The target is UPF0122 protein GX864_03605, from the Terrabacteria group.

Target sequence: MEEIILLNELYDYYGELLTEKQRFYFEKYYFENLTMQEIAEIESVSKNAVSKQLDTIVKKLKDYEDKLKLKNKKENIRKIINKLDQEVQEEIEKHL

Starting binder sequence: SVMRFKEAYFQAVVEAVDEFEEEVKRAGRGDERGHEEARRRLQENVEREAERFRRLAAGDPELEKAARDVKNMIKRALPETADEIIREN

Folding the sequences together gives this model.
């Protein structure tokens, strides 16, 4: 479960950095639930070639996060914003 | 936003999986009937969430696509997730 959540987030942040062909493989497999064999038939390649492409794509997405940290930065900003909202609400209630 | 919608959907499913894990722990190793009941409830809860988020997305093409994408990712991952939890407990 954790892996698909991570992959969905990484694709949202970094999917535009992938090639059009790489996005095609990712979306057919993860968003449309085509099997690797079904993708292989569409692309006229072996199932093993599809598997290697998907592994490469996942590795690229993780490497982009390792270098750019956009997912991590957004999570930290959200925690700060949520803490500030709570503190403001608590301060307002003290003056009632 | 589409990202917050998907986060809420995934979170609802994570909560269903957490409840499944607690049921498996309470049943204990070797209680096959308890494990079967936990799997059935997990499937029912995930289907209920799929319908809830489908309805929330209705009328918004971007949210409708997001709901389909998340539903499909969960469908592929859920059997393996359940099997792993049972093996680990």
């Amino acid at each position: 479960m954790e892996e698909i959540i991570l992959l969905n987030e990484l694709y949202d942040y970094y999917g535009e950095l992938l090639t059009e062909k790489q996005r095609f493989y990712f979306e057919k497999y993860y968003f449309e639930n085509l099997t690797m064999q079904e993708i292989a038939e569409i692309e006229s390649v072996s199932k093993n070639a599809v598997s290697k492409q998907l592994d490469t794509i996942v590795k690229k997405l993780k490497d982009y996060e390792d270098k750019l940290k956009l997912k991590n930065k957004k999570e930290n900003i959200r925690k700060i914003i949520n803490k500030l909202d709570q503190e403001v609400q608590e301060e307002i209630e003290k003056h009632l | 936003s589409v990202m917050r919608f998907k986060e809420a959907y995934f979170q609802a499913v994570v909560e269903a999986v957490d409840e499944f894990e607690e049921e498996v722990k309470r049943a204990g190793r070797g209680d096959e009937r308890g494990h079967e009941e936990a799997r059935r409830r997990l499937q029912e809860n995930v289907e209920r969430e799929a319908e809830r988020f489908r309805r929330l997305a209705a009328g918004d093409p971007e949210l409708e696509k997001a709901a389909r994408d998340v539903k499909n990712m969960i469908k592929r991952a859920l059997p393996e997730t359940a099997d792993e939890i049972i093996r680990e407990n």

Every structure and effect on binding described here is a computed prediction, presumably a reasonable guess, but never a measurement.

What does D69E+I74M+R76M do to the starting binder, our first incumbent?

Result: Predicted affinity is much lower, and the mutant cannot be placed reliably. In the incumbent, D69 and I74 lie against the target's F31 and M1, while R76 hydrogen-bonds to the target backbone at Y29, N33 and L34. Methionine cannot donate those bonds, a plausible cost, though the other edits may share the blame.

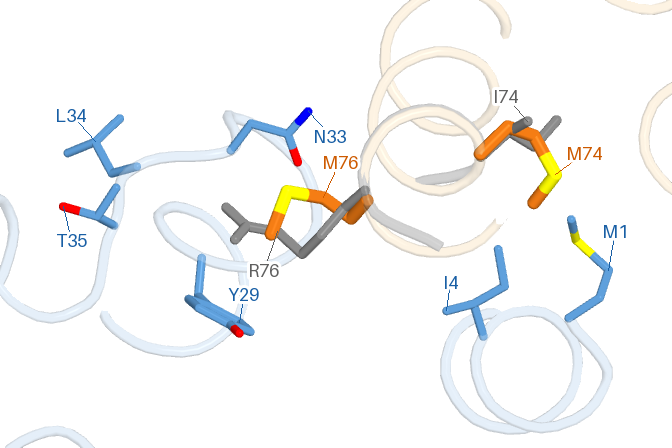
R76M and I74M near the target's M1, Y29, N33 and L34, overlaid on the incumbent's pose, with old side chains gray, new ones orange and target residues blue. Dashes in these pictures mark polar contacts in a single prediction; the text goes by what most predictions agree on, which may be fewer bonds.

How does D69W fare on its own?

Result: Predicted affinity falls sharply. The target's F31 might seem a natural partner for tryptophan, yet no dependable pose emerges. The large ring may fit poorly where the small aspartate sat.

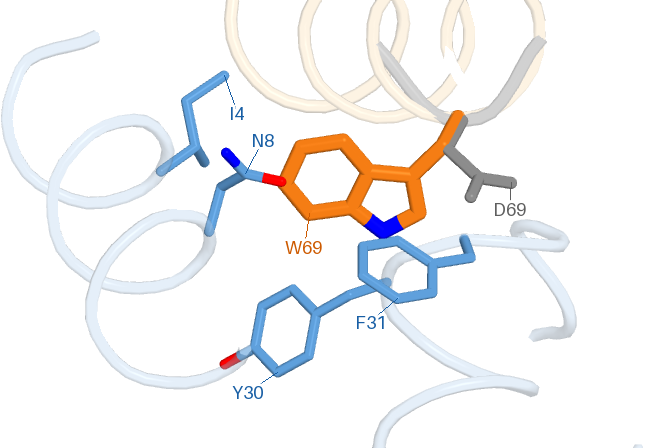
D69W beside the target's Y30 and F31, overlaid on the incumbent's pose.

What about K6L+V14T+I74Y?

Result: The mutant has much lower predicted affinity and no settled placement. K6, on the binder's first helix, hydrogen-bonds to the target's N8 and forms a salt bridge with its D12; leucine can do neither. V14 only grazes the target and I74 meets its M1, but their edits may also matter.

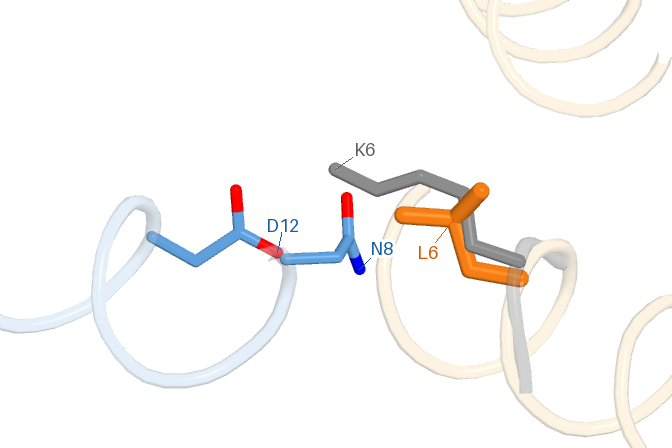
K6L with the target's N8 and D12, overlaid on the incumbent's pose.

What happens with E62R?

Result: Predicted affinity is far lower, and the pose becomes uncertain. E62, on the binder's third helix, has no lasting contact with the target, so contacts do not explain this.

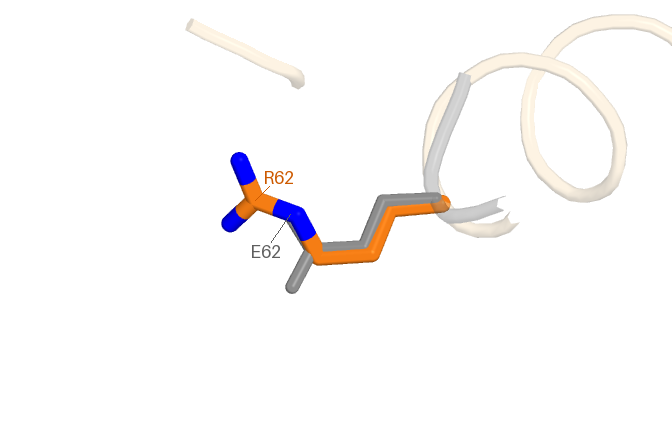
E62R overlaid on the incumbent's pose, with no target residue near enough to draw.

And if the edit is M73F?

Result: Predicted affinity drops steeply, leaving no trustworthy pose. M73 nestles among the target's I4, N8, Y30 and F31. Phenylalanine is also hydrophobic, but its rigid ring probably follows this surface less well than a flexible methionine.

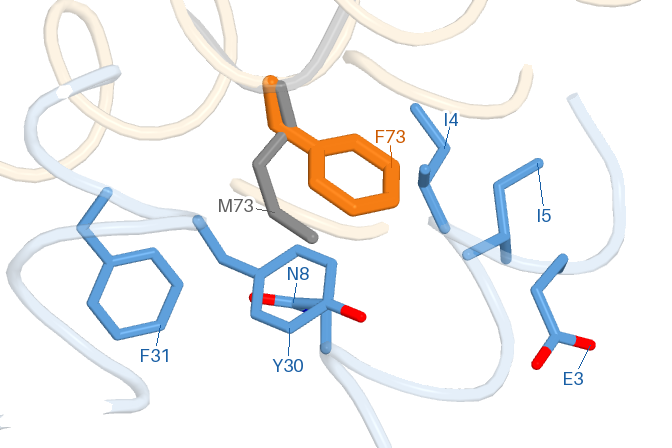
M73F among the target's I4, N8, Y30 and F31, overlaid on the incumbent's pose.

Where does N72S+K75T take us?

Result: To much lower predicted affinity, without a clear docking position. N72 hydrogen-bonds to the backbone of the target's F31 and rests against its N33, which K75 merely brushes. Serine may be too short to keep that bond, although the edits are not separated.

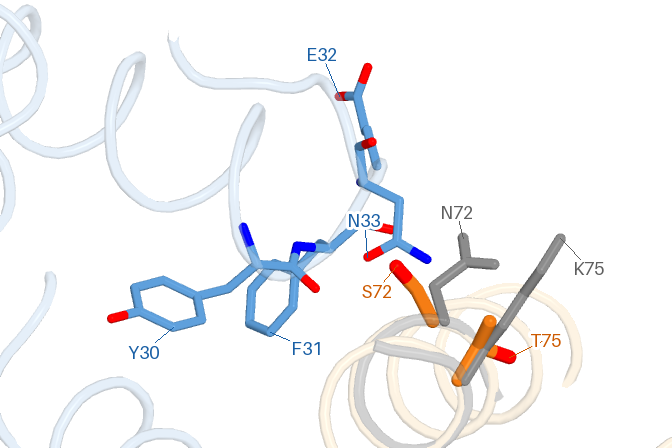
N72S and K75T near the target's F31 and N33, overlaid on the incumbent's pose.

What should we expect from F10S+A77Y?

Result: Predicted affinity is far lower, and the placement is unreliable. F10 covers the target's I4, I5 and N8, and little A77 also meets I4. Serine gives up a broad hydrophobic face while tyrosine may crowd a close fit; either could be responsible.

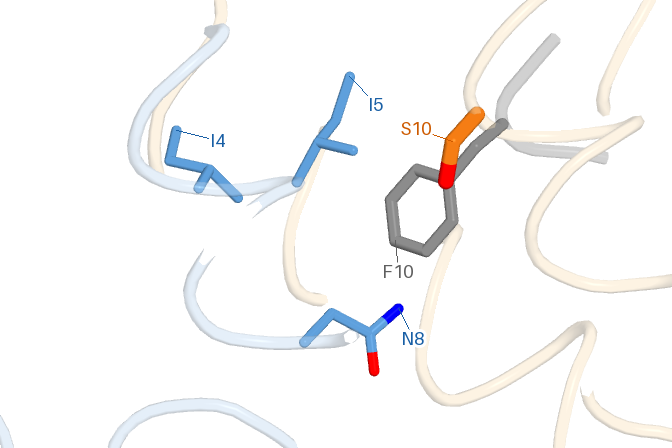
F10S with the target's I4, I5 and N8.

How does A50E+D69R+K75E compare?

Result: Predicted affinity is higher, and this mutant becomes the incumbent. R69 keeps the contact with the target's F31 and adds a salt bridge to its E27, while the binder's N72 now also leans on F31. Position 50 stays out of contact and position 75 still just skims the target's N33. The new charge pair is the likeliest cause, though it is not tested alone.

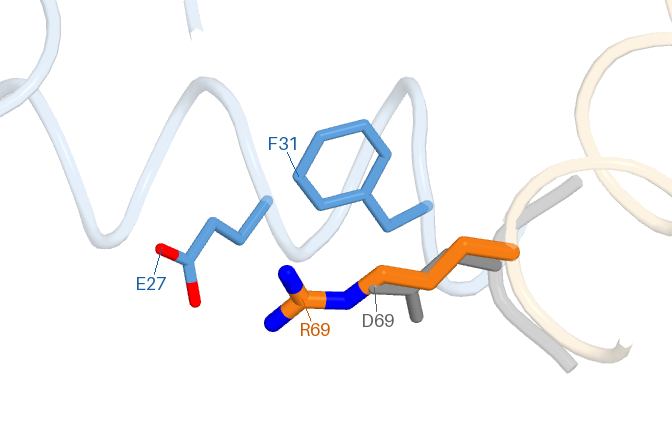
D69R with the target's E27 and F31.

What comes of R4T+F10Y+V13A?

Result: A large fall in predicted affinity, with no dependable pose. Replacing R4 removes a possible repulsion from the target's R78. However, tyrosine brings a hydroxyl to the largely hydrophobic patch around the target's I4 and I5, and alanine shortens a side chain that grazes its M1. We cannot tell which matters most.

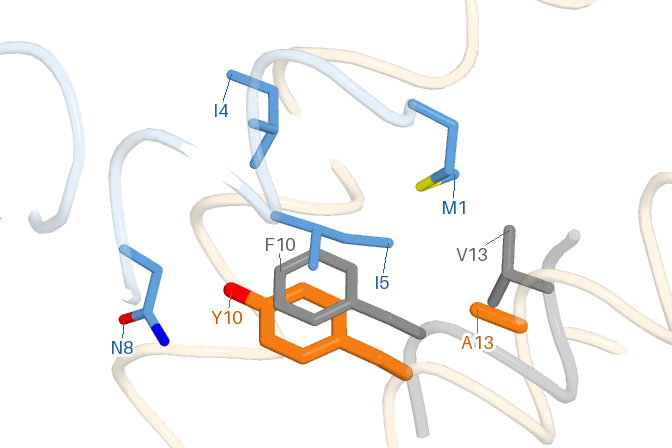
F10Y and V13A near the target's M1, I4, I5 and N8.

What does T81D do?

Result: It raises predicted affinity, and the mutant is our new incumbent. Like threonine, aspartate hydrogen-bonds to the backbone of the target's M1, but it also fits closely against that residue. This edit stands alone, so the gain is its own, perhaps because a carboxylate suits the exposed start of the target chain.

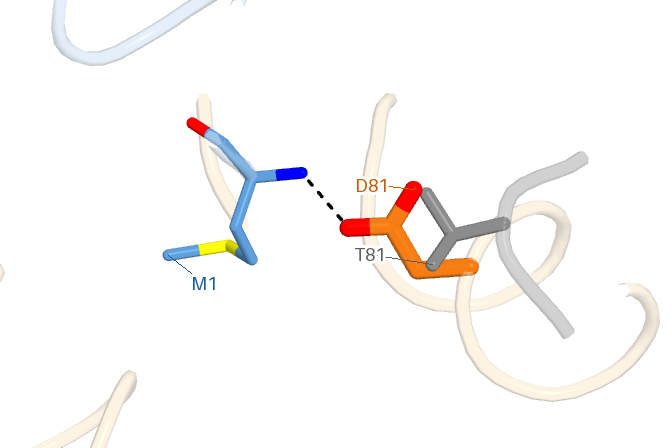
T81D beside the target's M1.

How about K6E+F10Y+R69E?

Result: Predicted affinity is much lower, and no convincing pose remains. K6 and R69 form salt bridges with the target's D12 and E27, so the glutamates would turn attraction into repulsion at both sites. F10Y may add to the loss.

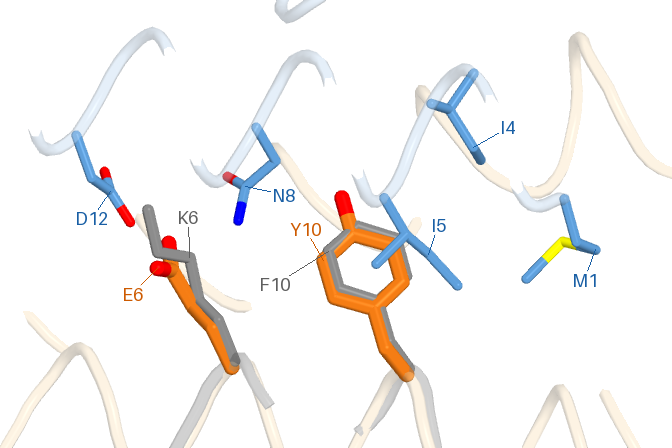
F10Y and K6E near the target's I4, I5, N8 and D12, overlaid on the incumbent's pose.

What follows from V17S+E80K?

Result: Higher predicted affinity, so both edits pass into the incumbent. V17 only brushes the target's M1, and neither new side chain makes a lasting contact. The binder's L78 now meets M1, which suggests a small resettling, but the contacts do not assign the gain to either edit.

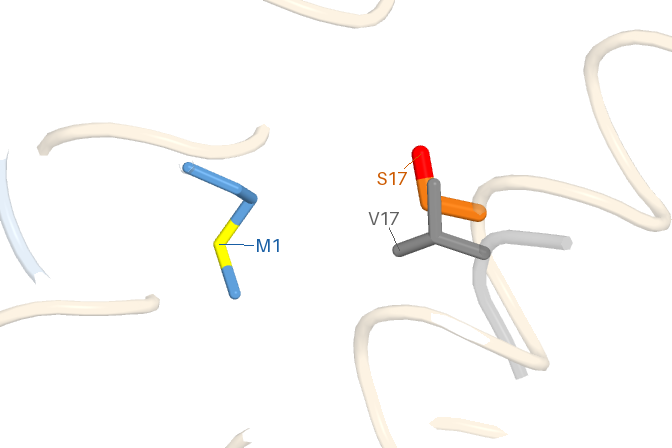
V17S near the target's M1.

How does R4H+R76Y perform?

Result: Predicted affinity is far lower, though the mutant still docks. H4 leaves behind the like-charge pairing with the target's R78. Y76 touches the target's I4 and Y29 and hydrogen-bonds to Y29, but arginine's bonds to the backbone at Y29, N33 and L34 are gone. As with R76M, losing them probably matters.

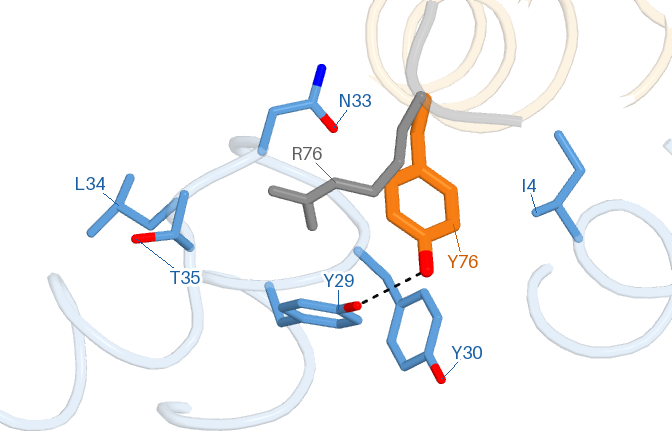
R76Y among the target's I4, Y29, N33 and L34.

What if the edits are R4H+R69H+M73F?

Result: Predicted affinity declines greatly. H4 makes only glancing contacts, and H69 stays against the target's F31 but loses the salt bridge to E27. F73 keeps methionine's partners and reaches the target's F26, yet the binder's F10 loses the target's I4, and its I74 loses M1. The ring may wedge neighbors away, consistent with M73F alone, though the lost bridge could contribute.

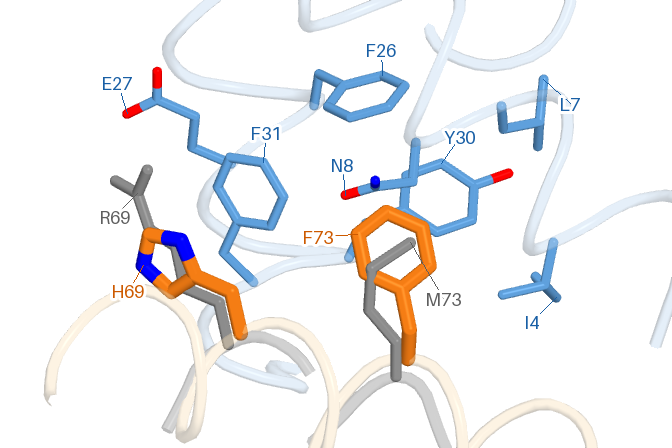
M73F and R69H with the target's I4, F26, E27, Y30 and F31.

Where does F10Y+D83E land?

Result: Far lower in predicted affinity. Y10 keeps phenylalanine's partners and adds a hydrogen bond to the target's N8, and the binder's R76 gains bonds to the target's Y29 and N33. Meanwhile, K6 loses its close fit against N8, and position 83 remains out of contact. The contacts hardly explain so large a loss, but every mutant carrying Y10 fares badly, hinting that the hydroxyl is unwelcome.

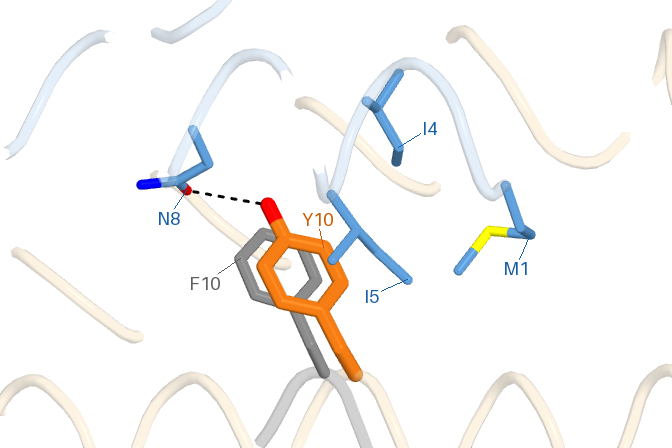
F10Y with the target's I4, I5 and N8.

What is the effect of R69I+D81S?

Result: Predicted affinity is much lower, and the placement is in doubt. Isoleucine could still touch the target's F31 but cannot pair with E27, and serine lacks the carboxylate that D81 brings to the target's M1. Both positions changed in earlier gains, so either loss could count.

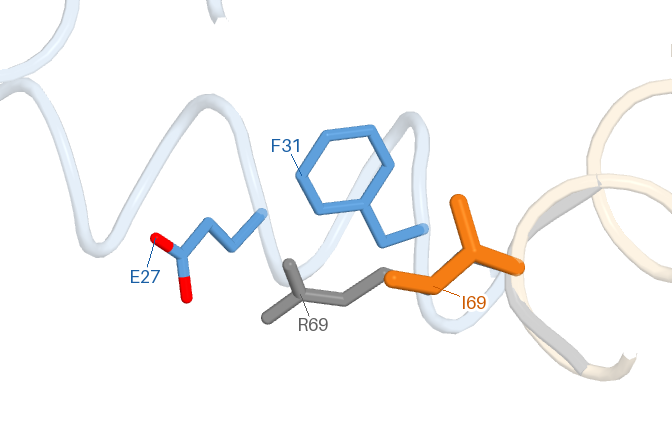
R69I beside the target's E27 and F31, overlaid on the incumbent's pose.

What does A77I change?

Result: Predicted affinity is lower, though the loss is milder than the others so far. Isoleucine keeps alanine's contact with the target's I4 and adds one with M1, but the binder's I74 and L78 both lose M1. The extra bulk seems to displace existing contacts.

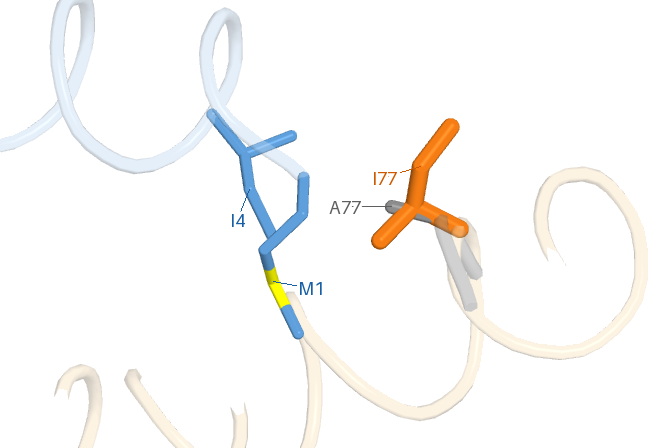
A77I with the target's M1 and I4.

And what of K6R+F10Q?

Result: Predicted affinity falls a long way, with no reliable pose. Arginine keeps the positive charge that K6 offers the target's D12, though in a different shape. Glutamine puts a polar amide where F10 covers the target's I4 and I5, which seems the larger disturbance, but neither edit is isolated.

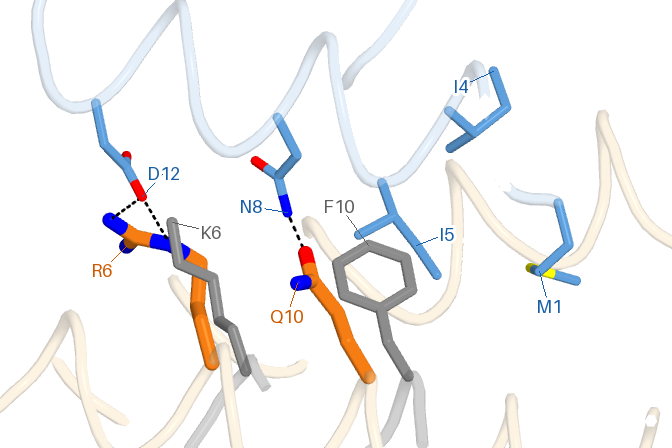
F10Q and K6R near the target's I4, I5, N8 and D12.

The best design overall is the incumbent carrying V17S+A50E+D69R+K75E+E80K+T81D. Its predicted affinity is much higher than the starting binder's, and its interface is modelled with confidence.

Final binder sequence: SVMRFKEAYFQAVVEASDEFEEEVKRAGRGDERGHEEARRRLQENVEREEERFRRLAAGDPELEKAARRVKNMIERALPKDADEIIREN

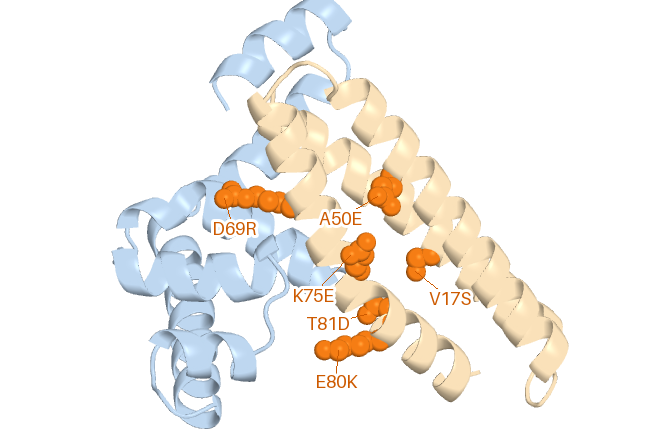
The final complex, with the target pale blue, the binder pale orange and side chains that differ from the start as orange spheres.

So what does this target want? The predictions favor a closely fitted hydrophobic center, supplied by the binder's first and third helices. Phenylalanine at 10 covers the target's I4 and I5, flexible methionine at 73 fits between its I4, N8, Y30 and F31, and small alanine at 77 leaves room for the binder's I74 and L78 to meet the target's M1.

Around that center, they favor lysine at 6 for the target's N8 and D12, arginine at 69 for its E27, and aspartate at 81 for its M1. Asparagine at 72 and arginine at 76 supply hydrogen bonds to the target backbone between Y29 and L34. Several of these preferences rest on mutants with combined edits, so they are less certain than those tested singly.

The predictions disfavor extra bulk at 73 and 77, tryptophan at 69, polar replacements at 10, acids facing the target's D12 or E27, and the loss of arginine at 76. A new contact is not enough to raise predicted affinity, especially when it comes at the expense of existing ones.